# Recognition of a DUF5071 protein by a minibinder

The target is a DUF5071 domain-containing protein from Pseudoalteromonas, and the sequence shown may represent one domain of it. Its binding site spans helices and loops, mixing acidic and basic side chains with polar and hydrophobic patches.

Target sequence: MNSNIVPQNKHDLDACINLQAIPNSELPLYFEQLLPWLQDINWPVALPVAEKLSQANDDLVPFINEILLGNDDIWKCNAIEYLIMKLKPQVMESALVEVVKIINSPTQSEIDEGVNLIAREAVFYYSHCV

Starting minibinder, 69 residues: QPPGQLTEKEKALIVIYKFRYHMKQYLNQYNNSDDPDDKLKTAKEAKEYAEKNGEEFIKALEAFVKTLQ

The predicted pose of the binder on its target:
């Protein structure tokens, strides 16, 4: 019986079931270990992990910021599209602070990979739909 | 609140880049797998993604080209 909360591989859907069952108050214990599962959104565990993380409070934001300040531009795109744009409104507003900095001062790699475009979409979405 | 209107060029490019990075992720997953069954499953998922999203992608390419004229 798999009792893990954090997936052990890209196919560990039992962990995703366990993850959905934990109360939101315990979720911060797992932020650092869960966020890497968004590095490839097509991994079977990625969307379930993102869905649960979207229920988090603003203490998730510093961990999202580490992704946005890092070097994995695909991970940034996934974090913006599938996590930041699904956050509760107050948390989304806080997470968008670093997203706006990407819009204003993108690296060349972020431009080449389209992170700045996804960032603009997220800000547009917040401004018009949230 | 950041102000924002997405230009027609930006709207097209967002669609183009989303399709691109999803396909890059499928390619990475395919190339990094040592399991033939996993490779086949990945290829099927990429095909399904392309079938679902490919018309929108082609339309976005056409729209983008119009913005260059």
């Amino acid at each position: 019986m798999n009792s893990n909360i954090v997936p052990q591989n890209k196919h560990d859907l039992d962990a995703c079931i366990n993850l959905q069952a934990i109360p939101n108050s315990e979720l911060p214990l797992y932020f650092e270990q869960l966020l890497p599962w968004l590095q490839d959104i097509n991994w079977p565990v990625a969307l379930p992990v993102a869905e649960k993380l979207s229920q988090a409070n603003d203490d998730l934001v510093p961990f999202i910021n580490e992704i946005l300040l890092g070097n994995d531009d695909i991970w940034k795109c996934n974090a913006i599209e599938y996590l930041i744009m699904k956050l509760k409104p107050q948390v989304m507003e806080s997470a968008l602070v670093e997203v706006v900095k990407i819009i204003n001062s993108p690296t060349q790699s972020e431009i080449d990979e389209g992170v700045n475009l996804i960032a603009r979409e997220a800000v547009f979405y917040y401004s018009h739909c949230v | 609140q950041p102000p924002g209107q997405l230009t027609e060029k930006e709207k097209a490019l967002i669609v183009i880049y989303k399709f691109r990075y999803h396909m890059k992720q499928y390619l990475n997953q395919y190339n990094n797998s040592d399991d033939p069954d996993d490779k086949l499953k990945t290829a099927k998922e990429a095909k399904e993604y392309a079938e679902k999203n490919g018309e929108e992608f082609i339309k976005a390419l056409e729209a983008f080209v119009k913005t260059l004229q």

All structures and effects described here come from computation, not from laboratory measurement. Each candidate is made from the reference, the best design so far, and compared with it.

## p.Glu10Pro and p.Gln29His

Together, p.Glu10Pro and p.Gln29His are predicted to be very harmful. In the binder's first helix, Glu10 forms a salt bridge with target Arg120, while Gln29 hydrogen-bonds to target Lys10 and rests against Trp43. The candidate cannot be placed reliably on the target. Proline removes a charge and may disturb the helix, but neither substitution can be singled out.

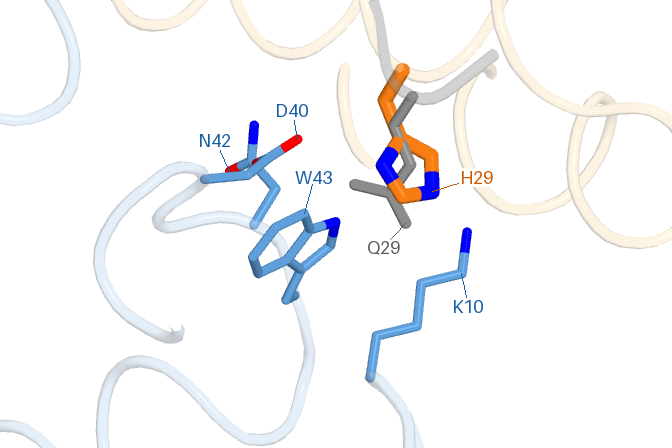
Binder p.Gln29His near target Lys10, Asp40, Asn42 and Trp43, with the old side chain gray, the new one orange and target residues blue. Throughout, dashed lines are the polar contacts of just the one model drawn; the text counts only contacts that most of the models share.

## p.Glu10Arg and p.Tyr26Phe

The candidate carrying p.Glu10Arg and p.Tyr26Phe greatly underperforms in silico. Its binding geometry is uncertain. In the reference arrangement, arginine would face the like-charged target Arg120, and phenylalanine would lack the hydroxyl available for hydrogen bonding to target Asn42. Either change could contribute.

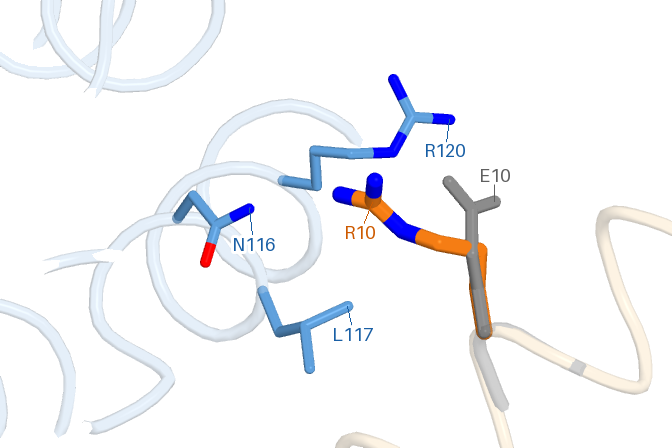
Binder p.Glu10Arg, overlaid on the reference pose, beside target Asn116, Leu117 and Arg120.

## p.Lys18Tyr

The substitution p.Lys18Tyr is expected to reduce affinity sharply. Binder Lys18, midway along the first helix, forms salt bridges with target Glu81 and Glu121. Tyrosine still lies against target Ile118 and hydrogen-bonds to Glu81, but offers no countercharge, which probably explains the loss.

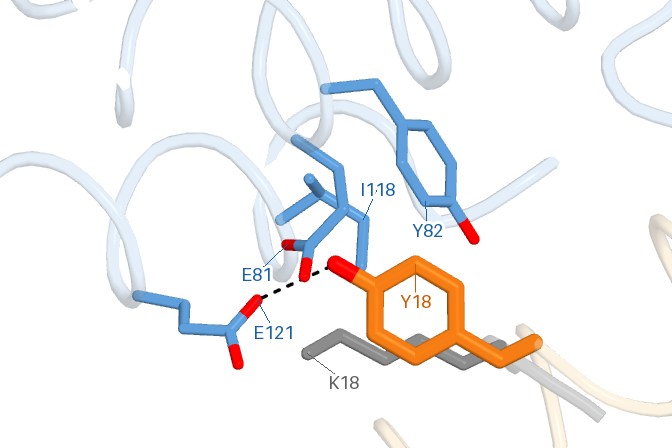
Binder p.Lys18Tyr among target Glu81, Tyr82, Ile118 and Glu121.

## p.Leu6Ile

In the binder's N-terminal loop, p.Leu6Ile is predicted to be harmless. Both isomers lie against target Arg120 and Phe124, so this surface appears to tolerate different branching. An added contact between binder Pro3 and target Ile103 brings no clear advantage, and leucine stays.

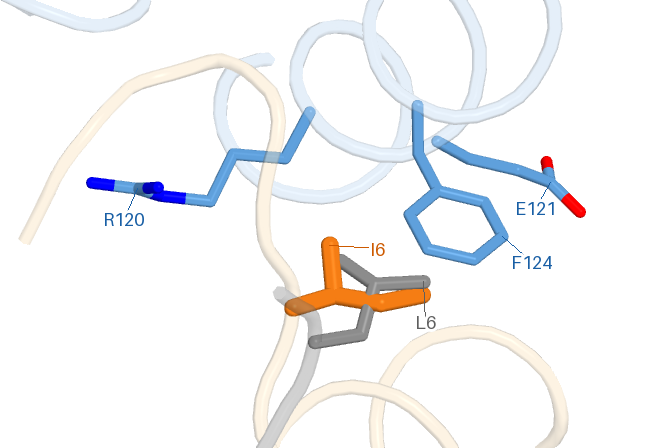
Binder p.Leu6Ile beside target Arg120, Glu121 and Phe124.

## p.Glu10Gln and p.Lys18Glu

Combining p.Glu10Gln with p.Lys18Glu is expected to reduce affinity greatly. No dependable model of the complex emerges. The first substitution neutralizes the partner of target Arg120, and the second would set an acid beside target Glu81 and Glu121. Both plausibly weaken charge complementarity, though their shares are unknown.

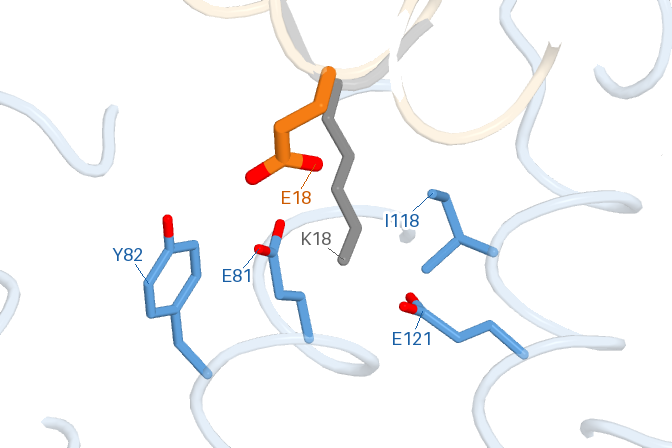
Binder p.Lys18Glu, overlaid on the reference pose, among target Glu81, Tyr82, Ile118 and Glu121.

## p.Ile14Thr

With p.Ile14Thr, the design underperforms in silico by a wide margin. Binder Ile14, in the first helix, fits against target Leu117 and Glu121, which the smaller, more polar threonine scarcely reaches. Lost nonpolar packing is a likely cause, although neighboring contacts also shift.

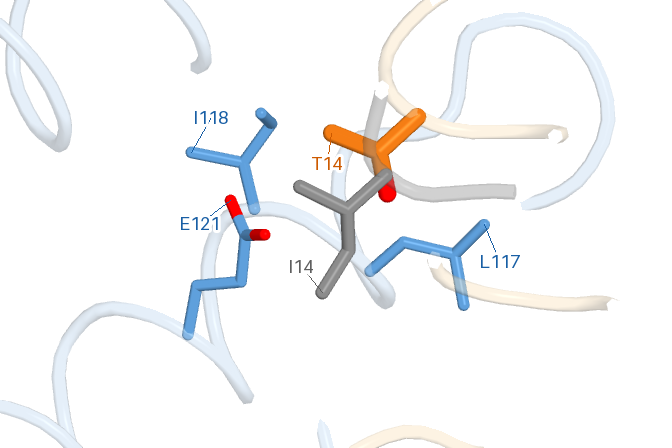
Binder p.Ile14Thr facing target Leu117, Ile118 and Glu121.

## p.Gln25His

The p.Gln25His substitution is predicted to be severely harmful. Binder Gln25, late in the first helix, sits against target Asp40 and Ile74 and hydrogen-bonds to Asn78 and the Ile41 backbone. With histidine, the binder has no well-defined placement. A rigid ring probably cannot reproduce the reach and bonding geometry of the flexible amide.

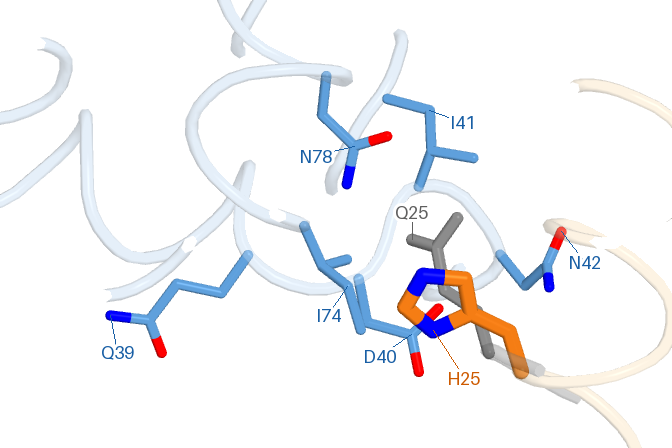
Binder p.Gln25His near target Asp40, Ile41, Ile74 and Asn78.

## p.Gln5Glu

The p.Gln5Glu candidate outperforms the starting design in silico and becomes the reference. This binder loop position keeps its backbone hydrogen bond to target Arg120 and adds a hydrogen bond to target His128. A carboxylate is a good acceptor for a histidine donor and may help secure the loop.

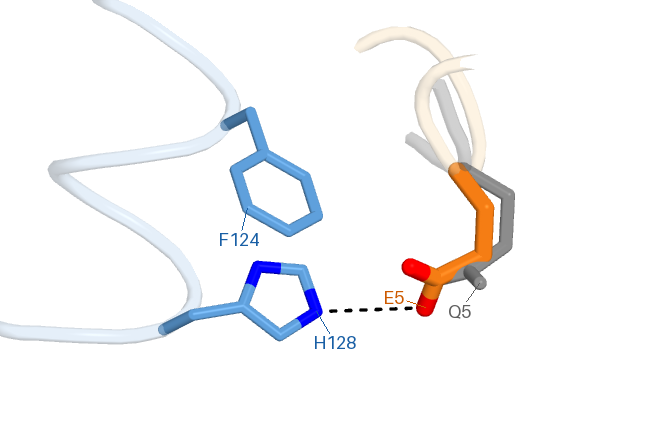
Binder p.Gln5Glu beside target Phe124 and His128.

## p.Asp38Trp

In the binder's second helix, p.Asp38Trp is expected to reduce affinity. Aspartate forms a salt bridge with target Lys10, whereas tryptophan lies against target His11 and Pro44 and hydrogen-bonds to His11. The ring apparently fails to make up for the lost ion pair. Binder Lys24 also loses contact with target Ile74.

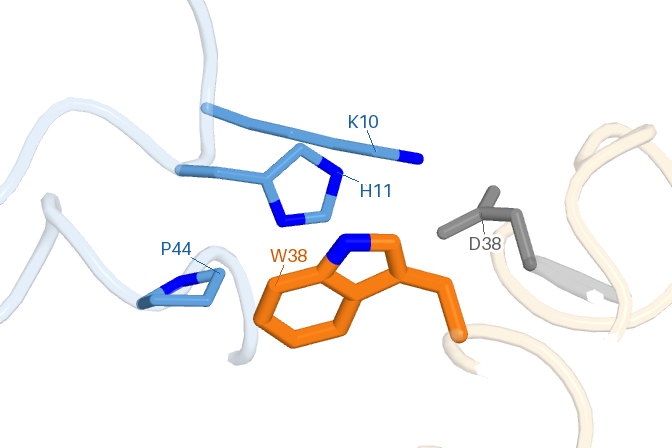
Binder p.Asp38Trp near target Lys10, His11 and Pro44.

## p.Tyr26Gln

The candidate with p.Tyr26Gln underperforms in silico. Both side chains rest against target Asn42, so the contacts do not explain the difference. The broad aromatic ring may simply cover this target loop better.

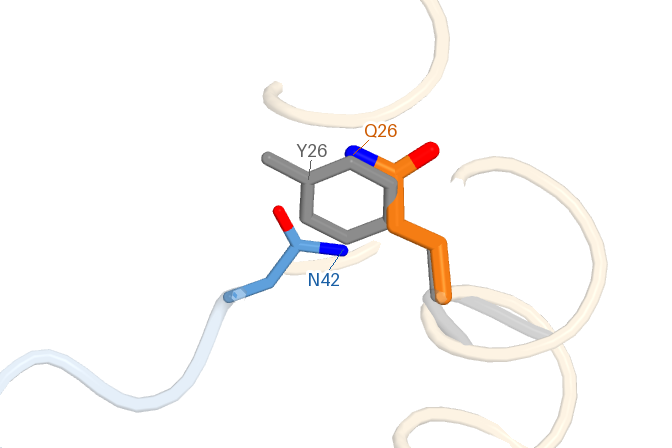
Binder p.Tyr26Gln beside target Asn42.

## p.Arg20Glu

A large reduction in affinity is expected from p.Arg20Glu. Binder Arg20, in the first helix, forms a salt bridge with target Glu113, and glutamate puts a like charge there instead. Repulsion may unsettle the wider interface, since binder Glu5 and Tyr21 lose their hydrogen bonds to target Arg120 and Glu81, respectively.

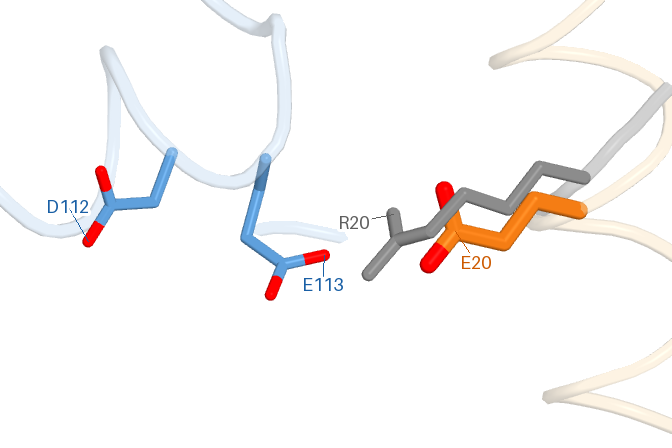
Binder p.Arg20Glu near target Asp112 and Glu113.

## p.Lys9Glu and p.Lys41Glu

Jointly, p.Lys9Glu and p.Lys41Glu are predicted to be helpful, and both enter the reference. Binder Lys9, in the first helix, has no lasting target contact, and Lys41, in the second, only grazes target His11. Neither glutamate engages the target steadily.

Elsewhere, binder Tyr17 gains a hydrogen bond to the backbone of target Asp112, while binder Tyr21 trades its bond to target Glu81 for one to the Glu113 backbone. The benefit may be indirect, perhaps through overall charge, and cannot be assigned to either substitution.

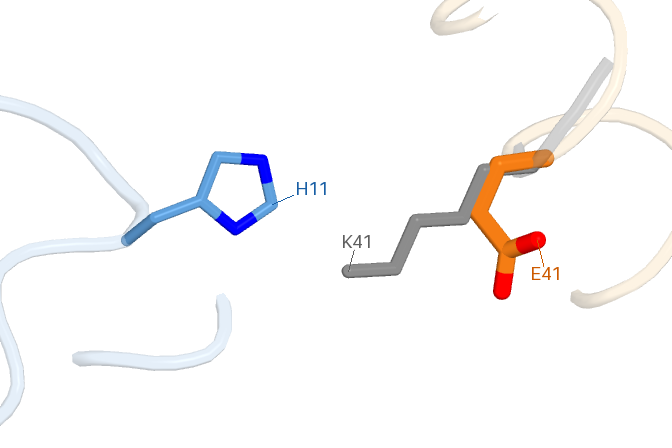
Binder p.Lys41Glu near target His11.

## p.Arg20Met

Affinity is expected to change little with p.Arg20Met, and the reference stands. Methionine gives up the salt bridge to target Glu113 and finds no steady partner. That bridge therefore seems dispensable, suggesting that the earlier glutamate suffers more from repulsion than from lost attraction.

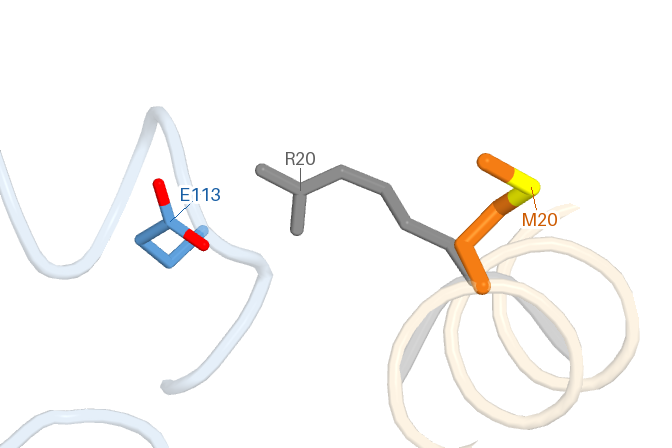
Binder p.Arg20Met beside target Glu113.

## p.Tyr21Phe

The p.Tyr21Phe candidate performs on a par with the reference in silico and is not retained. Phenylalanine preserves this first-helix position's packing against target Cys77, Glu113 and Ile118, but loses the hydrogen bonds to the target backbone at Glu113 and Gly114. The hydroxyl appears to add little net benefit.

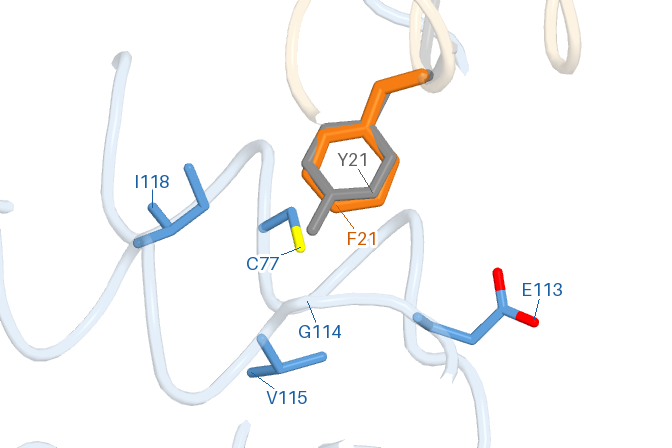
Binder p.Tyr21Phe among target Cys77, Glu113, Gly114 and Ile118.

## p.Lys18Tyr in the updated reference

Applied to the current reference, p.Lys18Tyr is again predicted to be very harmful. A hydrogen bond to target Glu81 once more replaces the salt bridges to Glu81 and Glu121. The same result in a second background strengthens the inference that this acidic patch needs a positive partner.

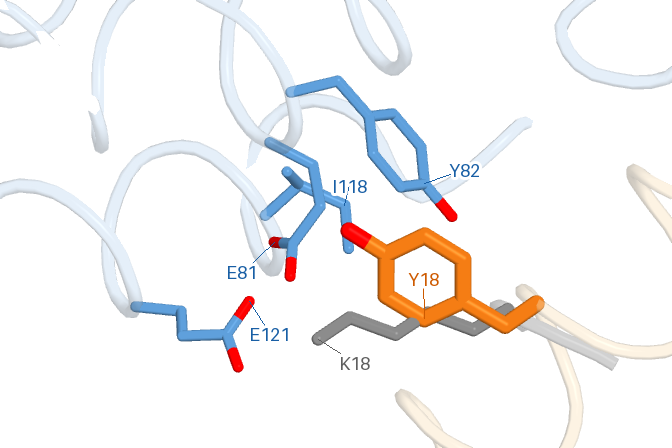
Binder p.Lys18Tyr facing target Glu81, Tyr82, Ile118 and Glu121.

## p.Gln1Tyr

At the binder's N terminus, p.Gln1Tyr is predicted to be neutral and is not carried forward. Glutamine has no persistent partner in this reference, while tyrosine reaches target Val100 and Tyr126. The cost of ordering a mobile chain end may cancel the added packing.

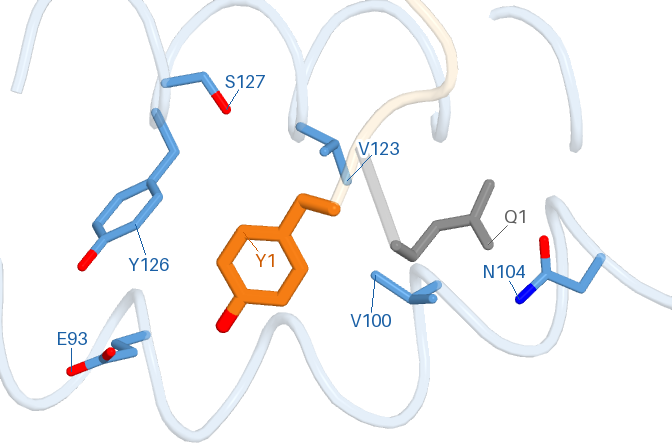
Binder p.Gln1Tyr near target Val100, Asn104, Val123 and Tyr126.

## p.Lys24Glu

The charge reversal p.Lys24Glu is expected to leave affinity about the same, so lysine remains. This first-helix position still touches target Ile74, but its salt bridge with target Glu113 gives way to a close approach of like charges. A new hydrogen bond from binder Arg20 to that target residue's backbone may compensate, though the contacts do not fully explain the tolerance.

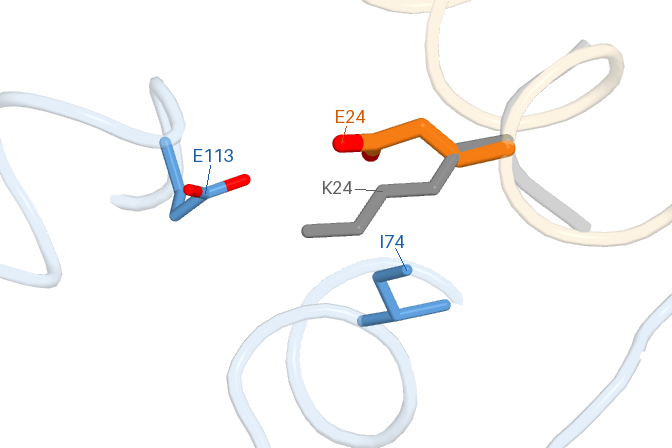
Binder p.Lys24Glu beside target Ile74 and Glu113.

## p.Pro3Ile

The substitution p.Pro3Ile is expected to enhance affinity and joins the reference. Proline in the binder's N-terminal loop only skims target Arg120 and Val123, whereas isoleucine settles against target Ile103 and Val123. Its branched aliphatic side chain probably buries more of this hydrophobic patch.

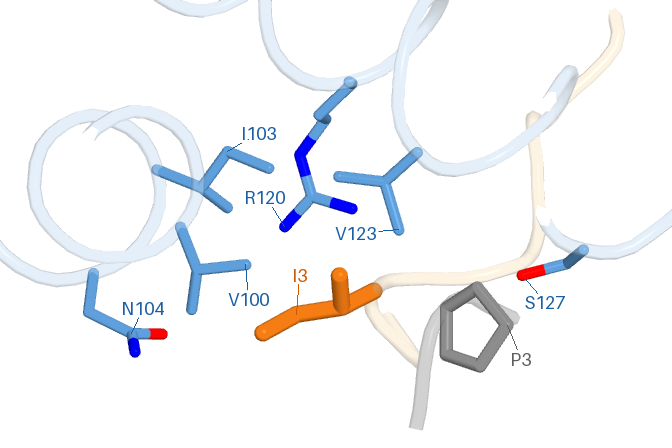
Binder p.Pro3Ile near target Val100, Ile103, Arg120 and Val123.

## p.Tyr21Arg

With p.Tyr21Arg, the candidate outperforms the reference in silico and replaces it. Arginine gives up tyrosine's contacts with target Glu113, Gly114 and Ile118. It lies along target Ile74 and Cys77, hydrogen-bonds to Asn78 and forms a salt bridge with Glu81. A long aliphatic stem with a cationic tip seems well suited to this mixed surface. Meanwhile, binder Arg20 exchanges its salt bridge with target Glu113 for a hydrogen bond to the Asp112 backbone.

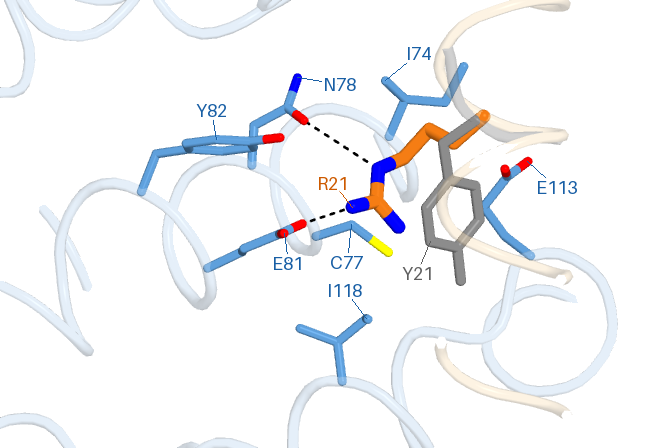
Binder p.Tyr21Arg among target Ile74, Cys77, Asn78 and Glu81.

## The resulting design

The best design overall carries p.Pro3Ile, p.Gln5Glu, p.Lys9Glu, p.Tyr21Arg and p.Lys41Glu. It far outperforms the starting design in silico, and its interface is modelled with confidence.

Final sequence: QPIGELTEEEKALIVIYKFRRHMKQYLNQYNNSDDPDDKLETAKEAKEYAEKNGEEFIKALEAFVKTLQ

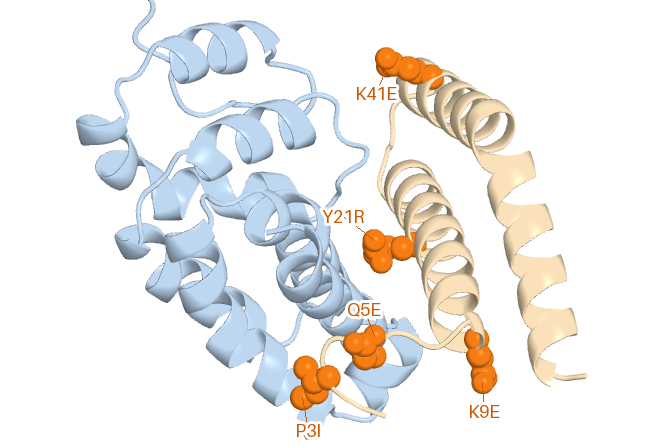
The final complex, with the target pale blue, the binder pale orange and side chains that differ from the start shown as orange spheres.

## What the target wants from a binder

The predictions favor an interface carried by the binder's first helix. Lys18 supplies positive charge to target Glu81 and Glu121, and binder Arg21 adds another partner for Glu81. Binder position 14 suits a hydrophobic side chain that reaches target Leu117, position 25 a glutamine that bonds to target Ile41 and Asn78, and position 26 tyrosine over glutamine. Binder Glu10 pairs with target Arg120 and seems worth keeping, although no candidate changes it alone.

At the edges, the predictions favor binder Ile3 against target Ile103 and Val123, an aliphatic residue at binder position 6, binder Glu5 near target His128, and binder Asp38 opposite target Lys10. Glutamates at binder positions 9 and 41 are favored as a pair.

The changes predicted to be most harmful on their own are tyrosine at binder position 18, threonine at 14, histidine at 25 and glutamate at 20. Tryptophan at 38 is also best avoided. Not every modelled salt bridge matters equally: those from binder positions 20 and 24 to target Glu113 can each be lost at little predicted cost.